# Mutational analysis of a minibinder against an Oleaceae SUMO2-like protein

The target was small ubiquitin-related modifier 2-like from Oleaceae, possibly a single domain of the full protein. The binder was a largely helical protein of 89 residues. All structures and changes in binding were predicted computationally, and none was confirmed by measurement.

Target sequence: MAVNSNGKRPLEMPIDHPKIKLCIKTQDGDEVYYRVRRDRKIHSLLMAYCKEKNFEYEVMRFVYDGRRLDVKKTPDEIGMEDEDSIDAFTHGSGGGYLTMTLG

Starting binder: SYATIIAILEIIHATLKIITQILQILQDIAKANGDKKLANFVAAQLKIFQDEKREVGERIKYYKKLLRLANGGESPEEEEARRKYIELQ

In silico complex, binder last:
């Protein structure tokens, strides 16, 4: 950890954790919780979620922090933190913040 | 107190989140304009602020753990923290 120093930052800096806890919130109100590696593409989590819920991945939309997820990025690249949530919607259900705001 | 420290850190975290959101918008604009020099600069800044935001988030978790230990009891939110998680590789 590059910033774990005695003279420049608080000494209580914790050790980096390789996995984070994420929640996927289903459009019907259900929540599914995962522990995922921060260095693995988010696509693997979304596929596991679709398998768990028996959803077809291709008809799903995933939103994080008001923006559609780029599934080729890792949680670190997206800027996700431990205990963050992802919103899952069926295509054409009126999901997504921009669709609801405009429409 | 731990609660005071947490409150200050949450303000700092929210500020860093706003900064990263602004940088994401600037990155989108730079890419749309084909301005590679600006896009690269913004991407570097974005990484710096995302890293700082994550570190502050880790600090918040640390002090929340200390607060939980100091209070001797658990809130409903702390009980939820023991929720079962699906482990992914």
């Amino acid at each position: 950890m590059a910033v774990n120093s005695n003279g420049k930052r608080p000494l209580e800096m914790p050790i980096d954790h390789p996995k984070i806890k994420l929640c996927i919130k289903t459009q019907d109100g259900d929540e599914v919780y995962y522990r995922v590696r921060r260095d693995r593409k988010i696509h693997s989590l979304l596929m596991a979620y679709c398998k768990e819920k028996n959803f077809e991945y291709e008809v799903m939309r995933f939103v994080y922090d008001g923006r559609r997820l780029d599934v080729k990025k890792t949680p670190d690249e997206i800027g996700m933190e431990d205990e963050d949530s992802i919103d899952a919607f069926t295509h054409g259900s009126g999901g997504g913040y921009l669709t609801m705001t405009l429409g | 107190s731990y609660a005071t420290i947490i409150a200050i850190l949450e303000i700092i975290h929210a500020t860093l989140k706003i900064i990263t959101q602004i940088l994401q918008i600037l990155q989108d604009i730079a890419k749309a304009n084909g301005d590679k020099k600006l896009a690269n600069f913004v991407a570097a800044q974005l990484k710096i602020f995302q890293d700082e935001k994550r570190e502050v988030g880790e600090r918040i978790k640390y002090y929340k753990k200390l607060l939980r230990l100091a209070n001797g009891g658990e809130s409903p939110e702390e009980e939820e923290a023991r929720r079962k998680y699906i482990e992914l590789q």

The site spanned two regions of the target. One comprised strand residues K19, K21 and Y33 to V36, together with L45 and A48 of a neighboring helix, and received the binder's C-terminal tail. The other, a largely acidic stretch around D76 to E83 along with D65, faced binder helices 1 and 2. Each variant was built on, and compared with, the best design at that point, termed the parent.

## Variant 1: R54F and E87S

Binder R54, in helix 2, formed a salt bridge with target D76 and a backbone hydrogen bond to E81, and lay near the like-charged R38. Binder E87, in the tail, paired with target K19 and R35.

The modeled complex suggested that R54F with E87S greatly loosened binding, and the parent was retained. No reliable pose emerged. Removing charge pairs from both regions may have been responsible, but the two mutations could not be separated.

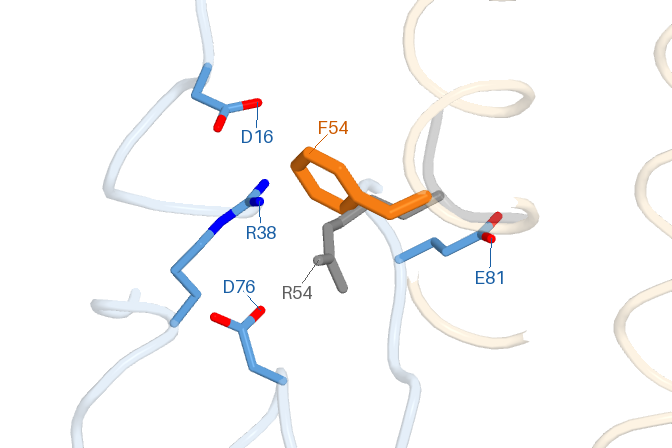
R54F laid onto the parent's pose near target D16, R38, D76 and E81, with the old side chain in gray, the new one in orange and target residues in blue. Only one of the repeated predictions is pictured each time, with dashes for its possible hydrogen bonds; the discussion ignores those that don't recur across predictions.

## Variant 2: E87D

This mutation shortened the tail glutamate that packed against target K19 and R35 and formed salt bridges with them.

E87D, compared with the parent, was predicted to roughly preserve affinity, and was not adopted. D87 still paired with K19 and rested against R35, although the salt bridge to R35 was gone. A shorter acid apparently sufficed beside these basic residues.

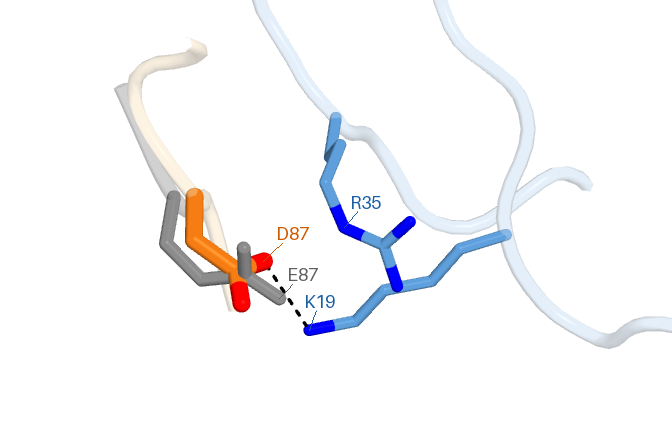
E87D with target K19 and R35.

## Variant 3: K61R

Binder K61, in helix 2, formed a salt bridge with target D82 in the acidic loop.

Introducing K61R gave a predicted improvement in binding, and this variant became the parent. R61 paired with target E81, hydrogen-bonded to the backbone of D82 and lay against D82 and E83. The broad guanidinium group probably engaged more of the loop than a lysine amine could. Binder K65 also gained a salt bridge to target E83, while binder D28 and Q50 lost their respective contacts with target R67 and G79.

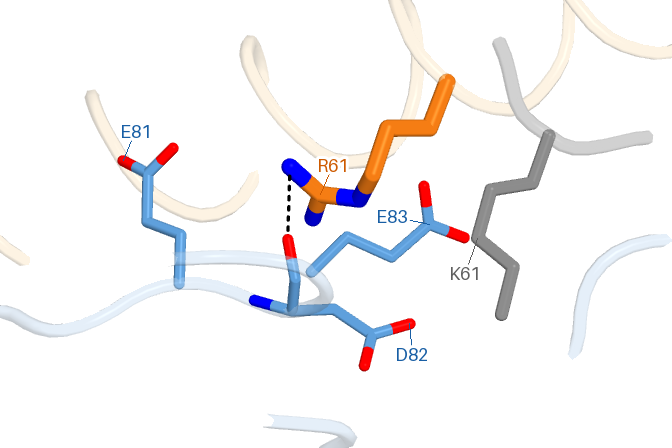
K61R with target E81, D82 and E83.

## Variant 4: R61Y

Tyrosine replaced the newly installed arginine, which contacted target E81, D82 and E83.

The R61Y variant's predicted engagement with the target faded sharply, so R61 was kept. The complex could not be modeled with confidence. A rigid, neutral ring presumably could not supply the positive charge that both lysine and arginine had offered this loop.

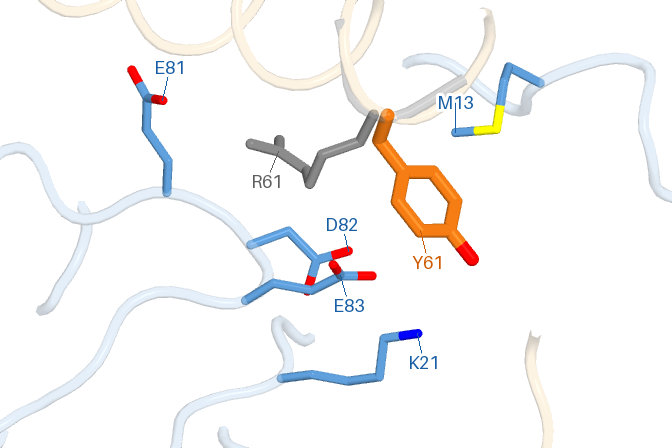
R61Y laid onto the parent's pose near target M13, K21, E81, D82 and E83.

## Variant 5: E80M and Y85W

Binder E80, in helix 3, formed salt bridges with target K21 and R35. Binder Y85, in the tail, lay against target K21, Y33 and Y34.

With E80M and Y85W, predicted binding weakened, and the pair was discarded. M80 only grazed K21, while W85 touched the same residues as the tyrosine had. Binder R61 switched its charge pairing from target E81 to D82 and E83, and binder K84 gained a salt bridge to target E52. Loss of the acid was a plausible cause, though a cost from the larger ring could not be excluded.

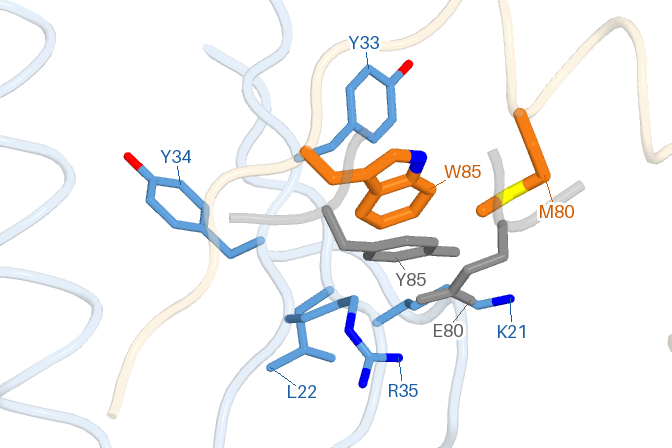
E80M and Y85W with target K21, L22, Y33, Y34 and R35.

## Variant 6: R54N

In this parent, binder R54 made a backbone hydrogen bond to target E81 and sat close to target R38.

The modeled complex suggested that R54N loosened binding, and the arginine stayed. N54 made only glancing contact with R38 and E81, and binder K65 lost its pairing with target E83. Any relief of repulsion from R38 was apparently outweighed, perhaps because a short, neutral side chain served the surrounding acidic surface less well.

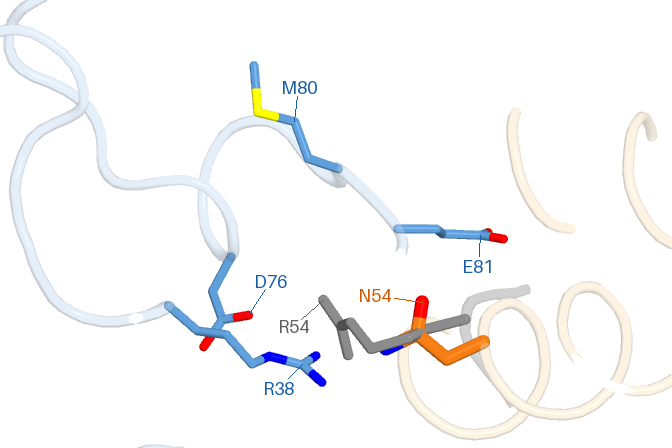
R54N with target R38, D76, M80 and E81.

## Variant 7: L69R

Binder L69, in helix 2, had no persistent contact with the target.

L69R, compared with the parent, was predicted to reduce affinity and was not carried forward. R69 found no stable partner either, yet the salt bridges from binder R61 to target E81 and from binder K65 to target E83 disappeared. Contacts at position 69 did not explain the result, so the effect may have been indirect.

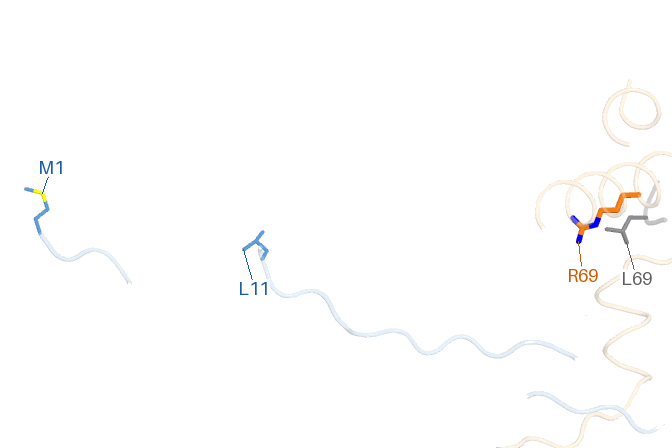
L69R with target M1 and L11.

## Variant 8: K53R and L88Q

Binder K53, in helix 2, paired with target E81 and hydrogen-bonded to the backbone of G79. Binder L88 nestled against target Y34, V36, L45 and A48, with backbone hydrogen bonds to K19 and R35.

Introducing K53R and L88Q produced a large decline in predicted binding, and the parent was unchanged. No dependable pose was obtained. A polar amide would be expected to suit the hydrophobic pocket poorly, but neither mutation was tested alone.

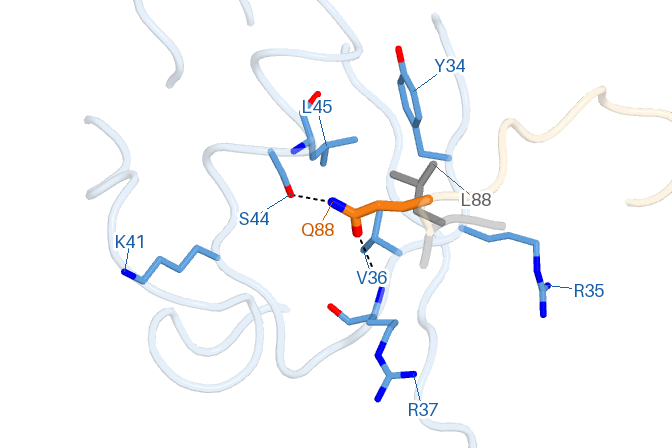
L88Q with target Y34, R35, V36, R37, K41, S44 and L45.

## Variant 9: E80H

Here binder E80, which paired with target K21 and R35, was mutated on its own.

The E80H variant's engagement with the target likely faded, and it was set aside. H80 lay against K21 without forming salt bridges, and binder K65 again lost target E83. Together with variant 5, this suggested that negative charge mattered at position 80.

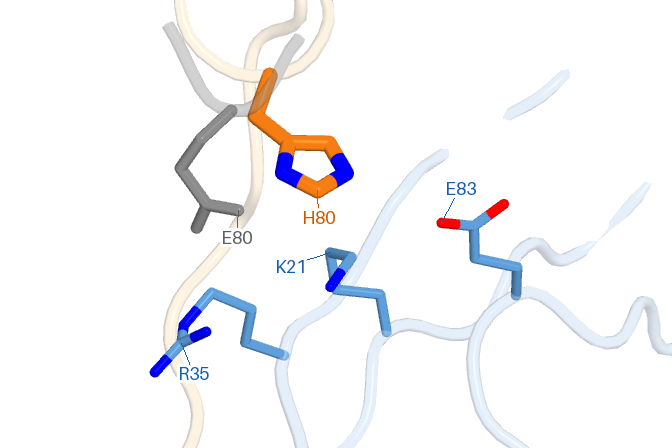
E80H with target K21, R35 and E83.

## Variant 10: K65G

Binder K65, in helix 2, formed a salt bridge with target E83 while lying near the like-charged K21.

With K65G, modeled binding weakened, so the lysine was retained. G65 made no lasting contact, although binder Q50 regained its packing against target G79. The lost charge pair and glycine's tendency to destabilize helices could each have contributed.

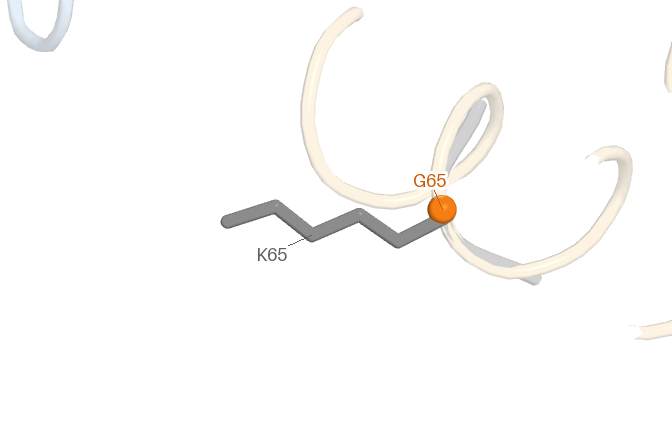
K65G, with the parent binder laid onto the variant's pose and no target residue close enough to be drawn.

## Variant 11: H13K

Binder H13, in helix 1, packed against target E81 and hydrogen-bonded to it.

The modeled complex suggested that H13K loosened binding severely, and the mutation was dropped. The variant had no well-defined pose, even though lysine complements glutamate in charge. The histidine's shape may have mattered, or another cation may have been unwelcome where binder K53 and R61 already converged on E81.

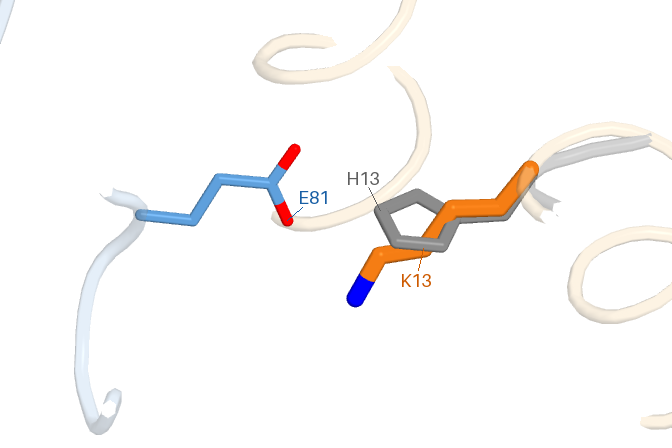
H13K laid onto the parent's pose beside target E81.

## Variant 12: R83L

Binder R83, in helix 3, rested against target Y33 and had no salt bridge to the target.

R83L, compared with the parent, was predicted to enhance affinity, and the variant became the new parent. L83 also rested against Y33, so the contacts alone did not account for the gain. Leucine may have offered a better nonpolar surface to the ring while removing positive charge from an already basic region.

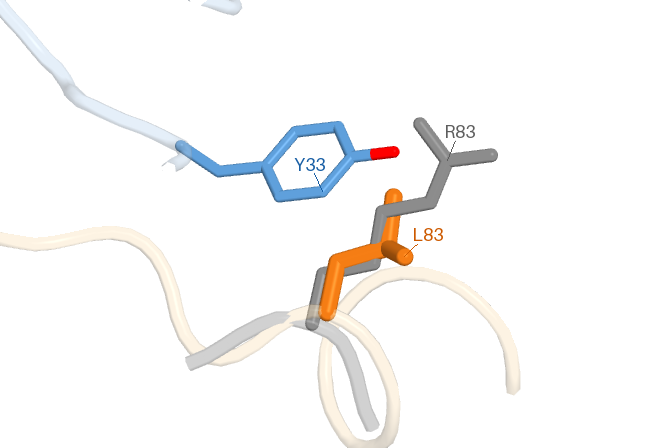
R83L with target Y33.

## Variant 13: Y85R

In this parent, binder Y85 lay across target K21, Y33, Y34 and R35.

Introducing Y85R brought a steep decline in predicted binding, and the tyrosine was kept. R85 touched R35 but no longer packed against the target tyrosines, and it placed a positive charge near K21 and R35. The salt bridges from binder E80 to target K21 and from binder K65 to target E83 were also lost. Repulsion and reduced nonpolar contact were the likely causes.

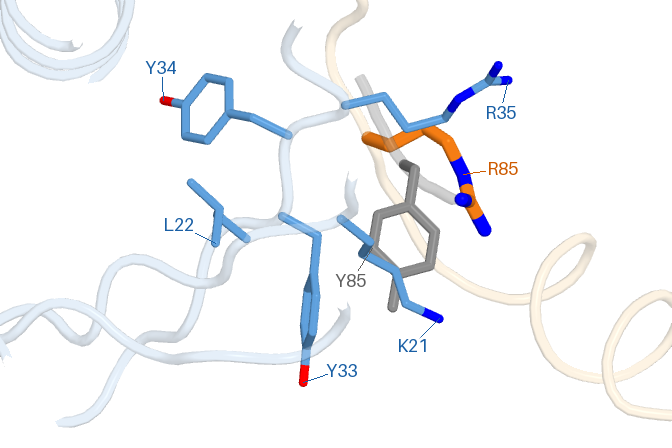
Y85R with target K21, L22, Y33, Y34 and R35.

## Variant 14: Q21D and Q50F

Binder Q21, in helix 1, only brushed target D65. Binder Q50, in helix 2, was in marginal contact with target D76 to G79.

The Q21D/Q50F variant's engagement with the target likely intensified, and both mutations were carried forward. F50 packed against target E77, I78 and G79, whereas D21 sat near the like-charged D65. Binder Q24 and D28 engaged target R67, while binder K53 lost its hydrogen bond to target G79 and binder K65 its salt bridge to target E83. Aromatic packing offered a plausible explanation, but neither mutation could be credited individually.

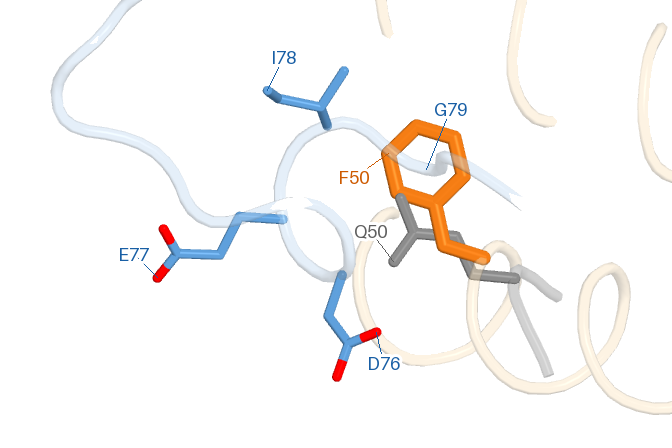
Q50F with target D76, E77, I78 and G79.

## Variant 15: R54H and E79L

Binder R54 now packed against target D76 and E81, forming a salt bridge and a hydrogen bond with D76. Binder E79, in helix 3, lay near the like-charged target E83.

With R54H and E79L, predicted binding weakened markedly, and the parent stood. The pose shifted: H54 touched only target R38, L79 had no consistent partner, and binder Q24 and D28 lost target R67. The result agreed with a preference for arginine at position 54, although E79L may also have contributed.

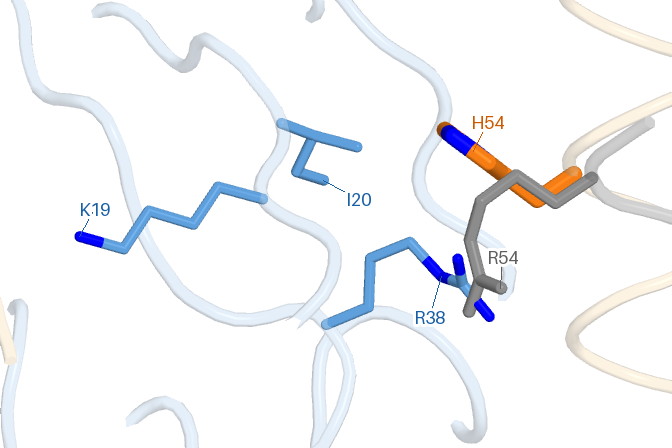
R54H near target K19, I20 and R38, with the parent binder laid onto the variant's pose.

## Variant 16: E80D and Y85V

Binder E80 paired with target K21 and R35, and binder Y85 lay against target K21, Y33 and Y34.

The modeled complex suggested that E80D with Y85V tightened binding, and this variant became the parent. D80 kept the same charge pairings, and V85 contacted K21, Y33, Y34 and R35. Binder E79 gained a salt bridge to target K21 and binder K65 recovered target E83, while binder R61 lost a salt bridge to target D82. Shorter side chains may have allowed a closer fit, and valine suits an extended backbone, but the separate contributions were unresolved.

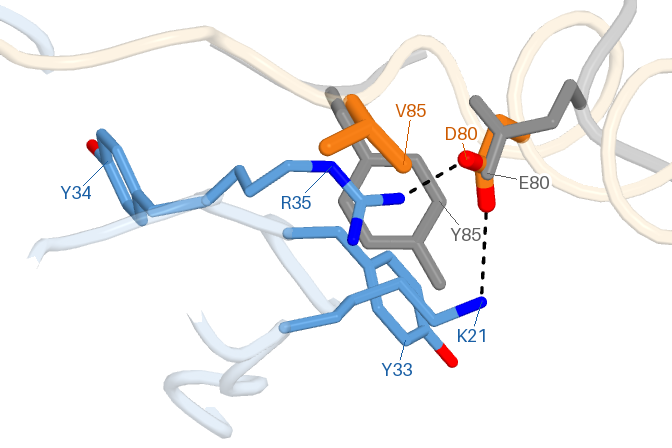
E80D and Y85V with target K21, Y33, Y34 and R35.

## Variant 17: K53L and E87L

Binder K53 formed a salt bridge with target E81, and binder E87 paired with target K19 and R35.

K53L with E87L, compared with the parent, was predicted to reduce affinity greatly and was not adopted. No credible pose was found. As in variant 1, charged partners had been removed from both regions at once, which probably explained the loss without showing which mattered more.

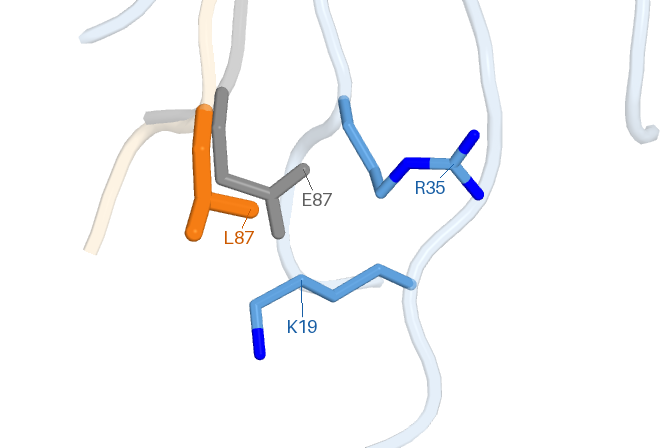
E87L with target K19 and R35.

## The best design

Variant 16 was the best overall and was predicted to bind far better than the starting design. It carried Q21D, Q50F, K61R, E80D, R83L and Y85V.

Final binder: SYATIIAILEIIHATLKIITDILQILQDIAKANGDKKLANFVAAQLKIFFDEKREVGERIRYYKKLLRLANGGESPEEEDARLKVIELQ

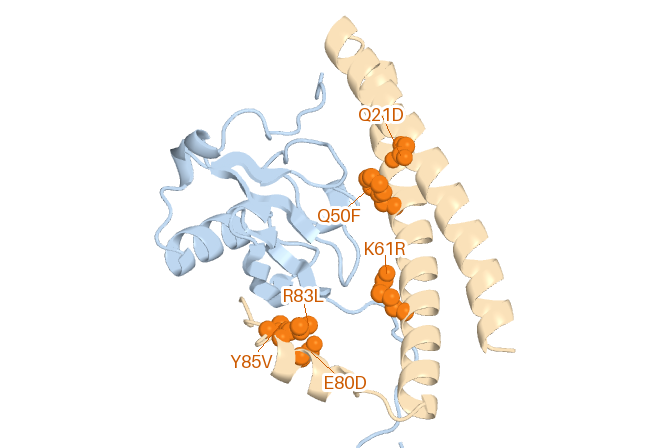
The final complex, with the target in pale blue, the binder in pale orange and side chains that differ from the start as orange spheres.

## What the predictions favored

Against the target's acidic stretch, the predictions favored arginine at binder positions 54 and 61, lysine at 65 and histidine at 13. Binder K53 paired with target E81 and F50 covered target E77 to G79, though neither was tested alone. Binder L69 was preferred over arginine and, in the final model, joined Y62 and L66 against target L11.

Along the target's strands, they favored acids at binder positions 80 and 87, facing target K19, K21 and R35, and uncharged, hydrophobic side chains at 83 and 85, against target Y33. Binder I86 and L88 held the tail through backbone hydrogen bonds, with L88 occupying the pocket of target Y34, V36, L45 and A48.

The predictions argued against positive charge at binder positions 13 and 85, glycine at 65, and neutral replacements at 54, 61 and 80. Paired mutations that removed the acid at 87 or made 88 polar also fared poorly.